# Replacements in a nanobody against RaiA

The target is bacterial ribosome-associated translation inhibitor RaiA.

Target sequence: MRLTTLKATNMELTDAIRAYVDEKIEQLRRICGDFDPADDLKMEVGKSTQHHAKGPYYHAEMHLVLPGKELRAVHEGEDLYEAIDNVKDQLRRQIKEYKDRLKDKSQRASRPGKE

Starting nanobody (VHH), numbered sequentially along the chain: QVQLQESGGGLVQPGSSLRLSCAASGFDFEKYIMHWVRQAPGKGPEWVSIILRKEGTTNYATSVKGRFSISRDNPSKTLYLQMNSLRPEDSAVYYCARNDNGGPTEPFGDSSNGYRGQGTQVTVSS

Backbone model:
């Protein structure tokens, strides 16, 4: 898993943001274990200052394409770093579900009729 | 009125440790992301570390990772930076900075103002 794209919309990519994103991606990479690390991860962060009564909102999005599956996580909120944490945790859960489905499929093939 | 007061700097030898403190007042401290930034003479500001509103989530610049530790005590409205294995390159004025609204604002660049204290000098010299 490699971050191939990091986009920012209506905001700057500061050293703090880049370092934070890099650490969260490393955490996801560790969860992948024996997964194909060549799978492409794309990320977008952004600031919305339009149409919000509470002032600016931030969003984060992660997008990962795996064999036979596309994973996507999106979150909006008042805090960009918490949005990054949220999308990382969402994607972590989806990766675990993907791995569990691969394991369950293999086990069912070797244990016919087990429910 | 937002006030941040850094302390704990000093003149130390390479390999020494220092613990910086930042006393916060005039705002709801626990609702804000906090940073440490530093500025050496003749250089621009350098981001050092971040701590989120909730405990446990921290990050660091590559140059200090593994040597520095950021922490906060919300009841006492105090931010800390434990600096270990200090190097001459760590010599700078250190500022604590409030991250306004959790955004990616530079703590004291051209678009950032009034979010930091006076700073505390750290000098690492033999």
């Amino acid at each position: 898993m490699r971050l191939t794209t990091l986009k920012a919309t209506n905001m700057e990519l500061t050293d703090a943001i880049r370092a934070y994103v890099d650490e969260k991606i490393e955490q996801l990479r560790r969860i992948c274990g024996d997964f194909d690390p060549a799978d492409d991860l794309k990320m977008e962060v952004g600031k919305s200052t339009q149409h919000h009564a509470k002032g600016p909102y931030y969003h984060a999005e992660m997008h990962l394409v795996l064999p036979g599956k596309e994973l996507r996580a999106v979150h909006e909120g008042e805090d960009l770093y918490e949005a990054i944490d949220n999308v990382k945790d969402q994607l972590r859960r989806q990766i675990k579900e993907y791995k569990d489905r691969l394991k369950d499929k293999s086990q069912r093939a070797s244990r016919p009729g087990k429910e | 009125q937002v006030q941040l007061q850094e302390s704990g700097g000093g003149l130390v030898q390479p390999g020494s440790s220092l613990r910086l403190s930042c006393a916060a007042s005039g705002f709801d401290f626990e609702k804000y992301i906090m940073h440490w930034v530093r500025q050496a003479p003749g250089k621009g500001p350098e981001w050092v570390s971040i701590i989120l509103r909730k405990e446990g989530t921290t990050n660091y610049a590559t140059s200090v990772k593994g040597r520095f530790s950021i922490s906060r005590d919300n009841p006492s409205k105090t931010l800390y930076l434990q600096m270990n294995s200090l190097r001459p390159e760590d010599s700078a004025v250190y500022y604590c900075a409030r991250n306004d609204n959790g955004g990616p604002t530079e703590p004291f660049g051209d678009s950032s103002n009034g979010y930091r204290g006076q700073g505390t000098q750290v000098t690492v010299s033999s």

All structures and binding outcomes here are computed predictions, and none comes from an assay.

## Trial 1: G102Y

Binder G102, in CDR3, shares a backbone hydrogen bond with target L80. Tyrosine here is predicted to strengthen binding, and the variant becomes the reference, the design on which the next trial builds. Y102 rests against target G55 and P56 and makes a backbone hydrogen bond to target Y58. The added surface against this loop may explain the gain.

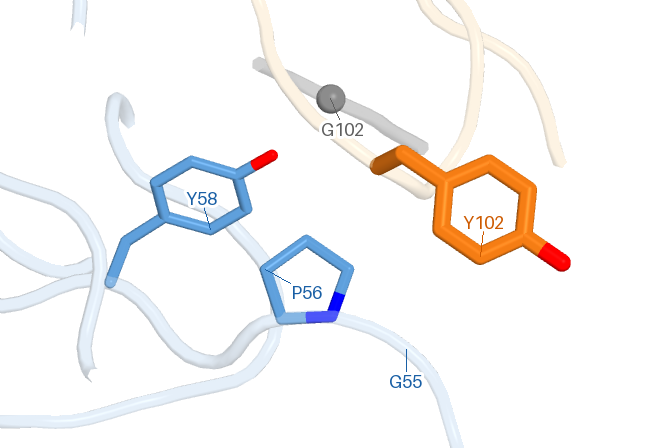
G102Y near target G55, P56 and Y58, with the old residue gray, the new one orange and target residues blue. The close-ups each come from a single predicted structure, whose polar contacts are dashed; the text goes by what most predictions agree on, which may be fewer bonds.

## Trial 2: Y102G+T105V+P107I

In CDR3, Y102 contacts target G55, P56 and Y58, T105 grazes target M11, E12, T14 and K47, and P107 lies against target T14. By the model, the variant is less likely to bind, so the reference stays. No reliable pose emerges. Undoing the previous replacement may contribute, but its effect cannot be separated from the other two.

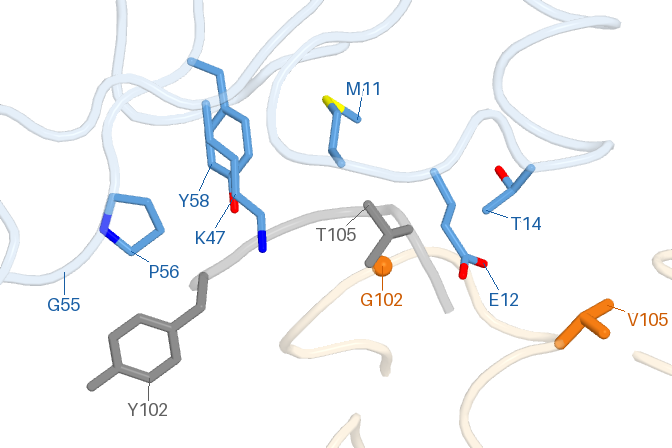
Y102G and T105V with target M11, T14, P56 and Y58.

## Trial 3: L52V+N59M+E106K

In CDR2, L52 touches target Y81, while N59 hydrogen-bonds to the backbone of target A19 and meets target Y20 and E23. E106, in CDR3, only brushes target T14. The combination is predicted to weaken binding greatly and is dropped. The model cannot place this binder with confidence. A shorter side chain at 52, the lost amide at 59 and the charge reversal at 106 are all possible causes.

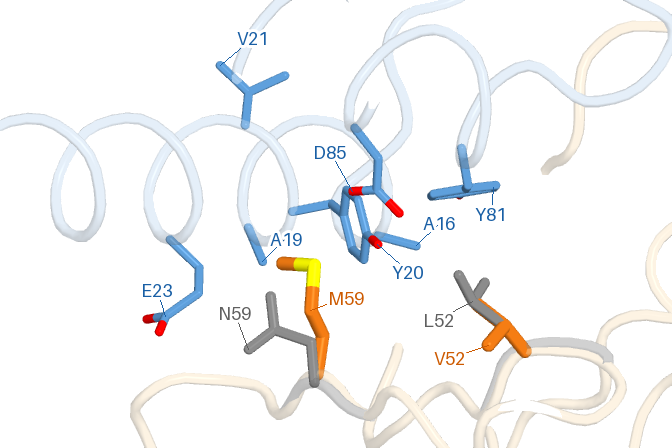
L52V and N59M with target A19, Y20, E23 and Y81.

## Trial 4: L52W

This replacement changes only the CDR2 leucine that lies against target Y81. The model finds binding much less likely, and the reference keeps L52. With no dependable pose, the reason is uncertain, though tryptophan may be too bulky for the space beside the target ring.

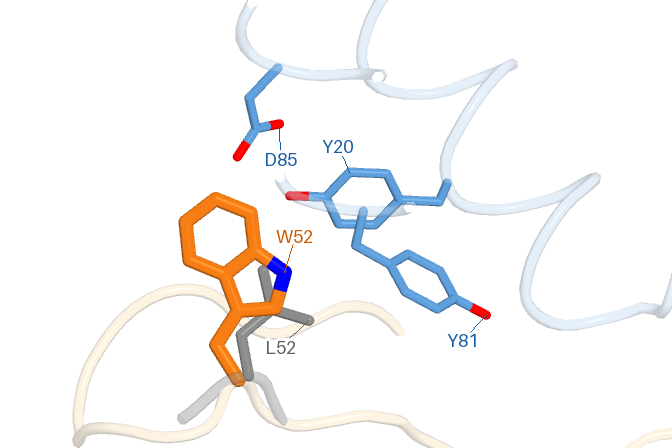
L52W with target Y20, Y81 and D85.

## Trial 5: I50V

Binder I50, in CDR2, also leans on target Y81. Predicted binding weakens with valine, so isoleucine stays. V50 has no consistent contact with the target, suggesting that the extra carbon of isoleucine is needed to reach the ring.

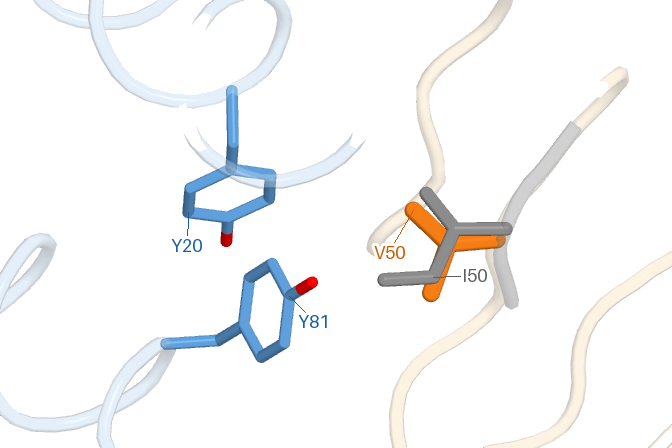
I50V with target Y20 and Y81.

## Trial 6: T105Q

T105, in CDR3, makes only glancing contact with target M11, E12, T14 and K47. Glutamine leaves predicted binding about the same and is not kept. Q105 still skims target M11 and T14, while binder R53 gains a salt bridge to target E82 and loses its packing against target D79. Position 105 seems too peripheral for this polar exchange to matter.

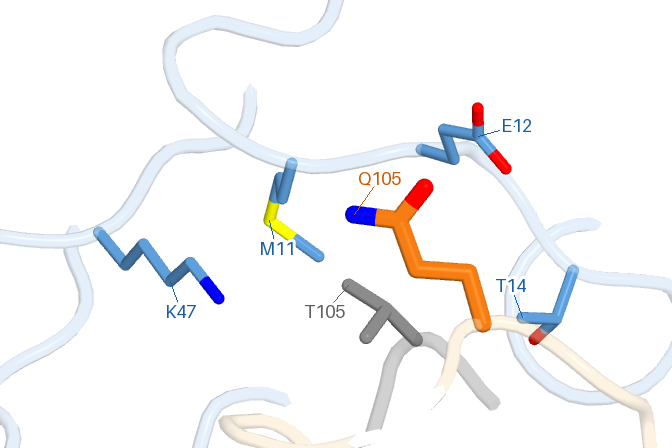
T105Q with target M11, E12, T14 and K47.

## Trial 7: I33N

I33, in CDR1, sits against target Y81. Asparagine is predicted to strengthen binding greatly, and this variant becomes the reference. N33 hydrogen-bonds to target D79, while binder R53 leaves that aspartate and forms salt bridges with target E78 and E82. An amide probably suits the nearby carboxylate better than a hydrocarbon does, and it may free the arginine for other partners.

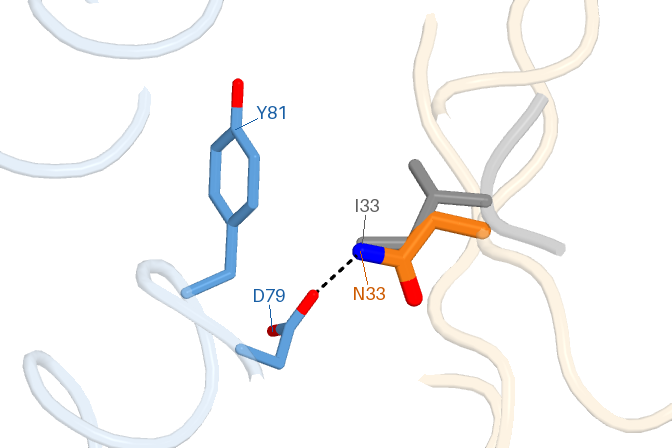
I33N with target D79 and Y81.

## Trial 8: N59L+N99P+Y102F

N59, in CDR2, hydrogen-bonds to the backbone of target A19 and touches target Y20. In CDR3, N99 has no regular target partner and Y102 now rests on target Y58. Together the replacements make binding far less likely in the model, and none is kept.

L59 lies against target A19, Y20 and E23 without the hydrogen bond, P99 remains out of contact, and F102 moves to target E78 and D79. The lost bond, a loop constrained by proline or a nonpolar ring beside acids could each be costly.

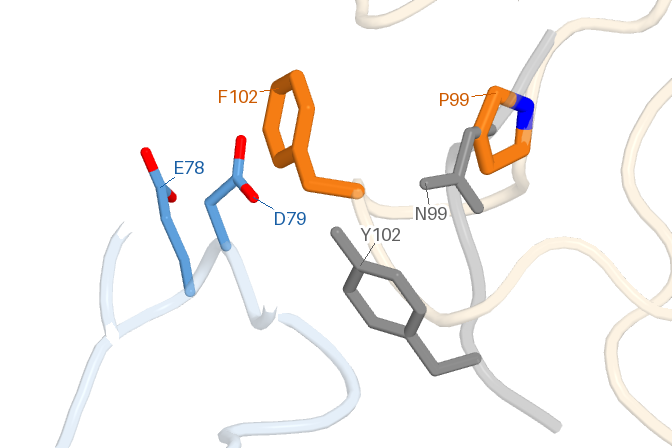
N99P and Y102F with target E78 and D79.

## Trial 9: K31E+N99D+Y102G

Neither K31 in CDR1 nor N99 in CDR3 holds a target contact, while Y102 touches target Y58. Predicted binding is essentially unchanged, and the reference stands.

The pose shifts. E31 stays out of contact, D99 grazes target Y81, and G102 makes a backbone hydrogen bond to target T14. Binder N101 now meets target Y58 and hydrogen-bonds to the backbones of target E78 and L80, which may compensate for the missing ring.

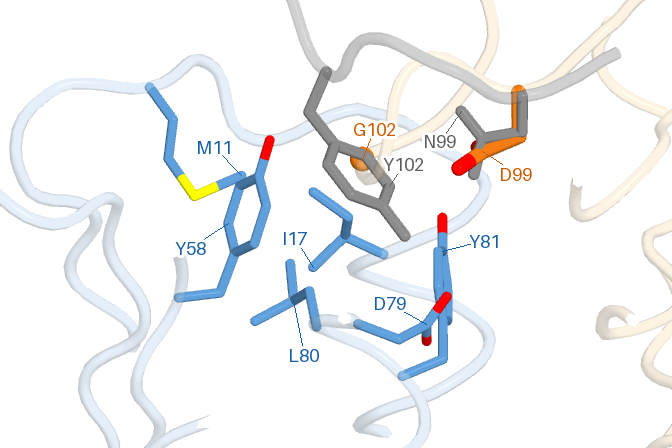
N99D and Y102G with target Y58, D79, L80 and Y81.

## Trial 10: R53Y

R53, in CDR2, forms salt bridges with target E78 and E82. The replacement is predicted to weaken binding sharply, so arginine remains. Y53 hydrogen-bonds to target E82, and binder N101 gains contact with target Y58. A neutral hydroxyl appears to be a poor substitute for a positive charge at this acidic patch.

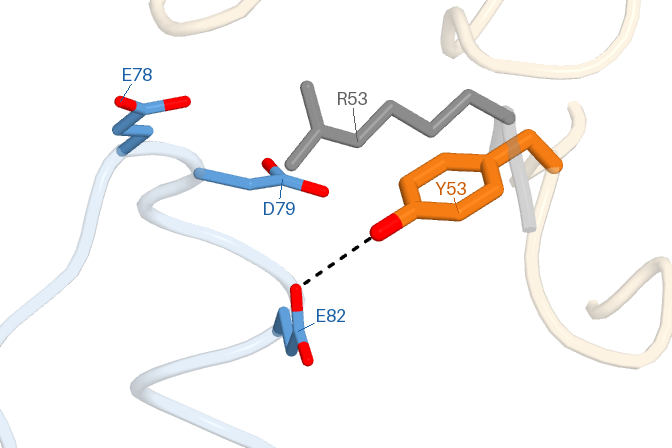
R53Y with target E78, D79 and E82.

## Trial 11: Y102S

The ring of Y102, in CDR3, lies against target Y58. With serine, the design is about as likely to bind, by the model, and the reference is retained. S102 has no lasting target contact. Binder E106 settles against target T14, and R53 loses its salt bridge to target E78. The tyrosine that helps in trial 1 seems dispensable in this N33 background.

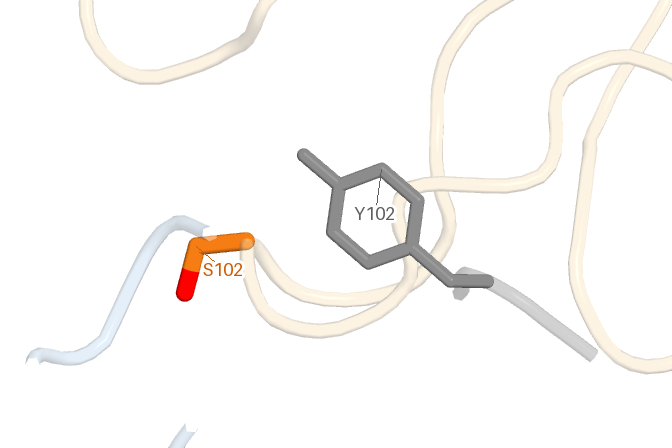
Y102S, with no target residue near enough to be drawn.

## Trial 12: N33R+T57Q+E106Q

N33 in CDR1 hydrogen-bonds to target D79, T57 in CDR2 touches target Y20, and E106 in CDR3 brushes target T14. Binding is predicted to be much weaker, and the variant is set aside. It has no trustworthy pose. Arginine may be too long for the site despite its complementary charge, but the other replacements could also be responsible.

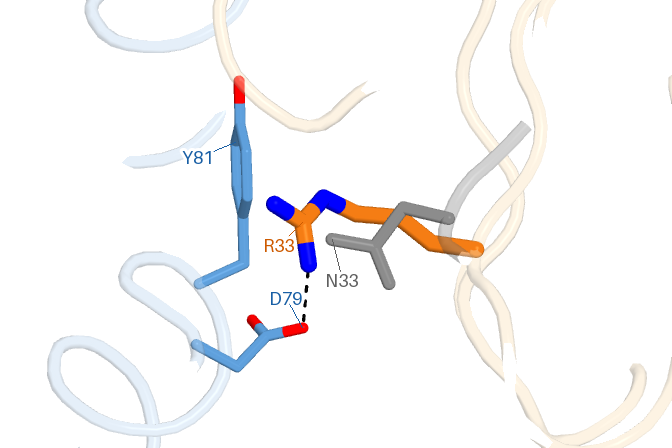
N33R with target D79 and Y81.

## Trial 13: G56Y+N99D+Y102G

G56 in CDR2 and N99 in CDR3 have no consistent target partners, while Y102 contacts target Y58. By the model, this variant is more likely to bind, and it becomes the reference.

G102 makes backbone hydrogen bonds to target T14 and Y81, and binder N101 hydrogen-bonds to target K47 and Y58. However, D99 sits near the like charge of target D79, and R53 loses its salt bridge to target E78. Y56 makes no sustained contact. Trial 9 shares N99D+Y102G without a gain, so adding Y56 or keeping K31 may matter indirectly. The contacts do not say which.

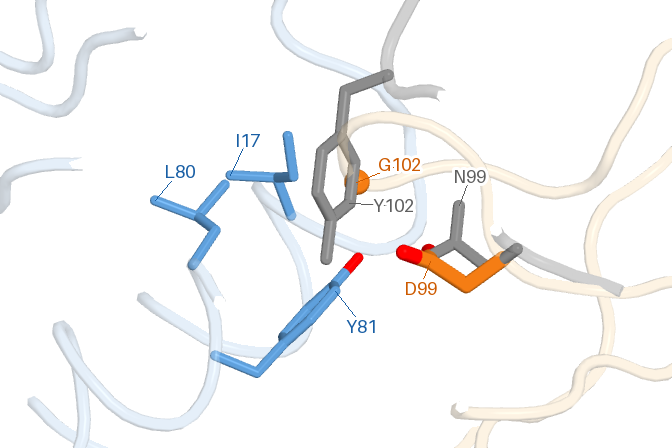
N99D and Y102G with target I17, L80 and Y81.

## Trial 14: H35M+N101L+G102Y

H35, in CDR1, lightly touches target A16 and Y81. In CDR3, N101 hydrogen-bonds to target K47 and Y58, and the G102 backbone to target T14 and Y81. The model predicts a large loss of binding, so the reference holds.

M35 grazes only target A16, L101 has just a backbone hydrogen bond to target Y58, and Y102 lies against target Y81. Disruption of the polar CDR3 contacts is a plausible cause, although no single replacement is isolated.

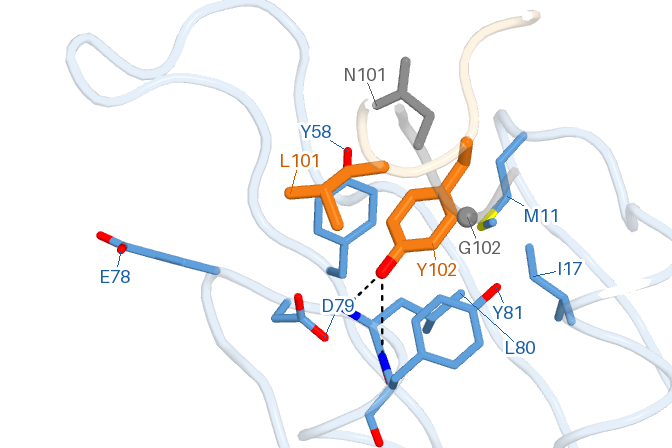
N101L and G102Y with target Y58, L80 and Y81.

## Trial 15: L52F

L52, in CDR2, now nestles against target Y20 and Y81. Phenylalanine is predicted to weaken binding greatly and is not kept. F52 contacts target D79, Y81 and E82 in a shifted pose. Binder W47 trades target D15 for Y20, R53 trades target E82 for D79, T57 leaves target Y20, and H35 presses against target Y81. Together with L52W, this suggests that an aromatic ring fits poorly where leucine sits.

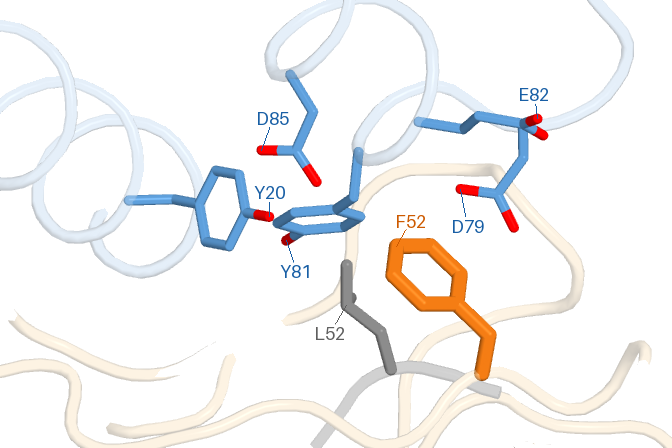
L52F with target Y20, D79, Y81 and E82.

## The resulting design

The best design is that of trial 13, which differs from the start by I33N+G56Y+N99D, with position 102 back to glycine. By the model, it is far more likely to bind than the start, and its interface is predicted with confidence.

Final sequence: QVQLQESGGGLVQPGSSLRLSCAASGFDFEKYNMHWVRQAPGKGPEWVSIILRKEYTTNYATSVKGRFSISRDNPSKTLYLQMNSLRPEDSAVYYCARDDNGGPTEPFGDSSNGYRGQGTQVTVSS

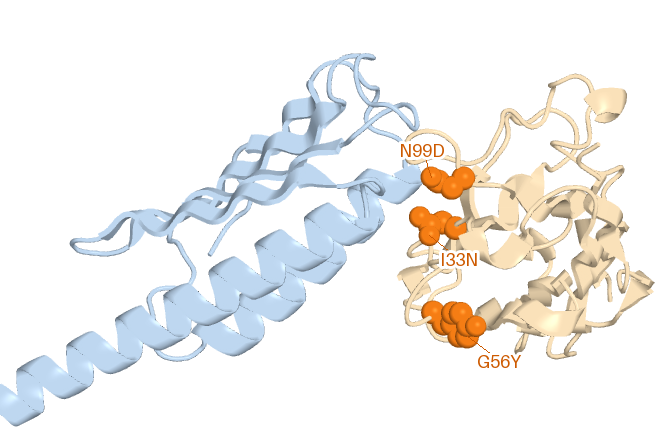
The final complex, with the target pale blue, the binder pale orange and side chains that differ from the start as orange spheres.

## What the predictions favor against RaiA

Around target Y20 and Y81, the predictions favor medium-sized aliphatic side chains, binder I50 and L52. At the acidic patch they favor a short hydrogen-bond donor, N33, facing target D79, and a positive charge, R53, facing target E82.

Along the target helix, binder T57 touches target Y20 and the N59 amide bonds to the backbone of target A19. Framework W47 covers target D15, A16 and A19, and framework K65 pairs with target E23. In CDR3, polar N101 and the G102 backbone supply hydrogen bonds, although the preference at 102 depends on the background. Binder positions 47, 57, 59, 65 and 101 are never replaced alone, so their roles are inferred mainly from contacts.

The predictions argue against shortening binder I50, placing an aromatic ring at 52, returning to isoleucine at 33 or trading the charge at 53 for tyrosine. More tentatively, they disfavor hydrophobic replacements for the amides at 59 and 101.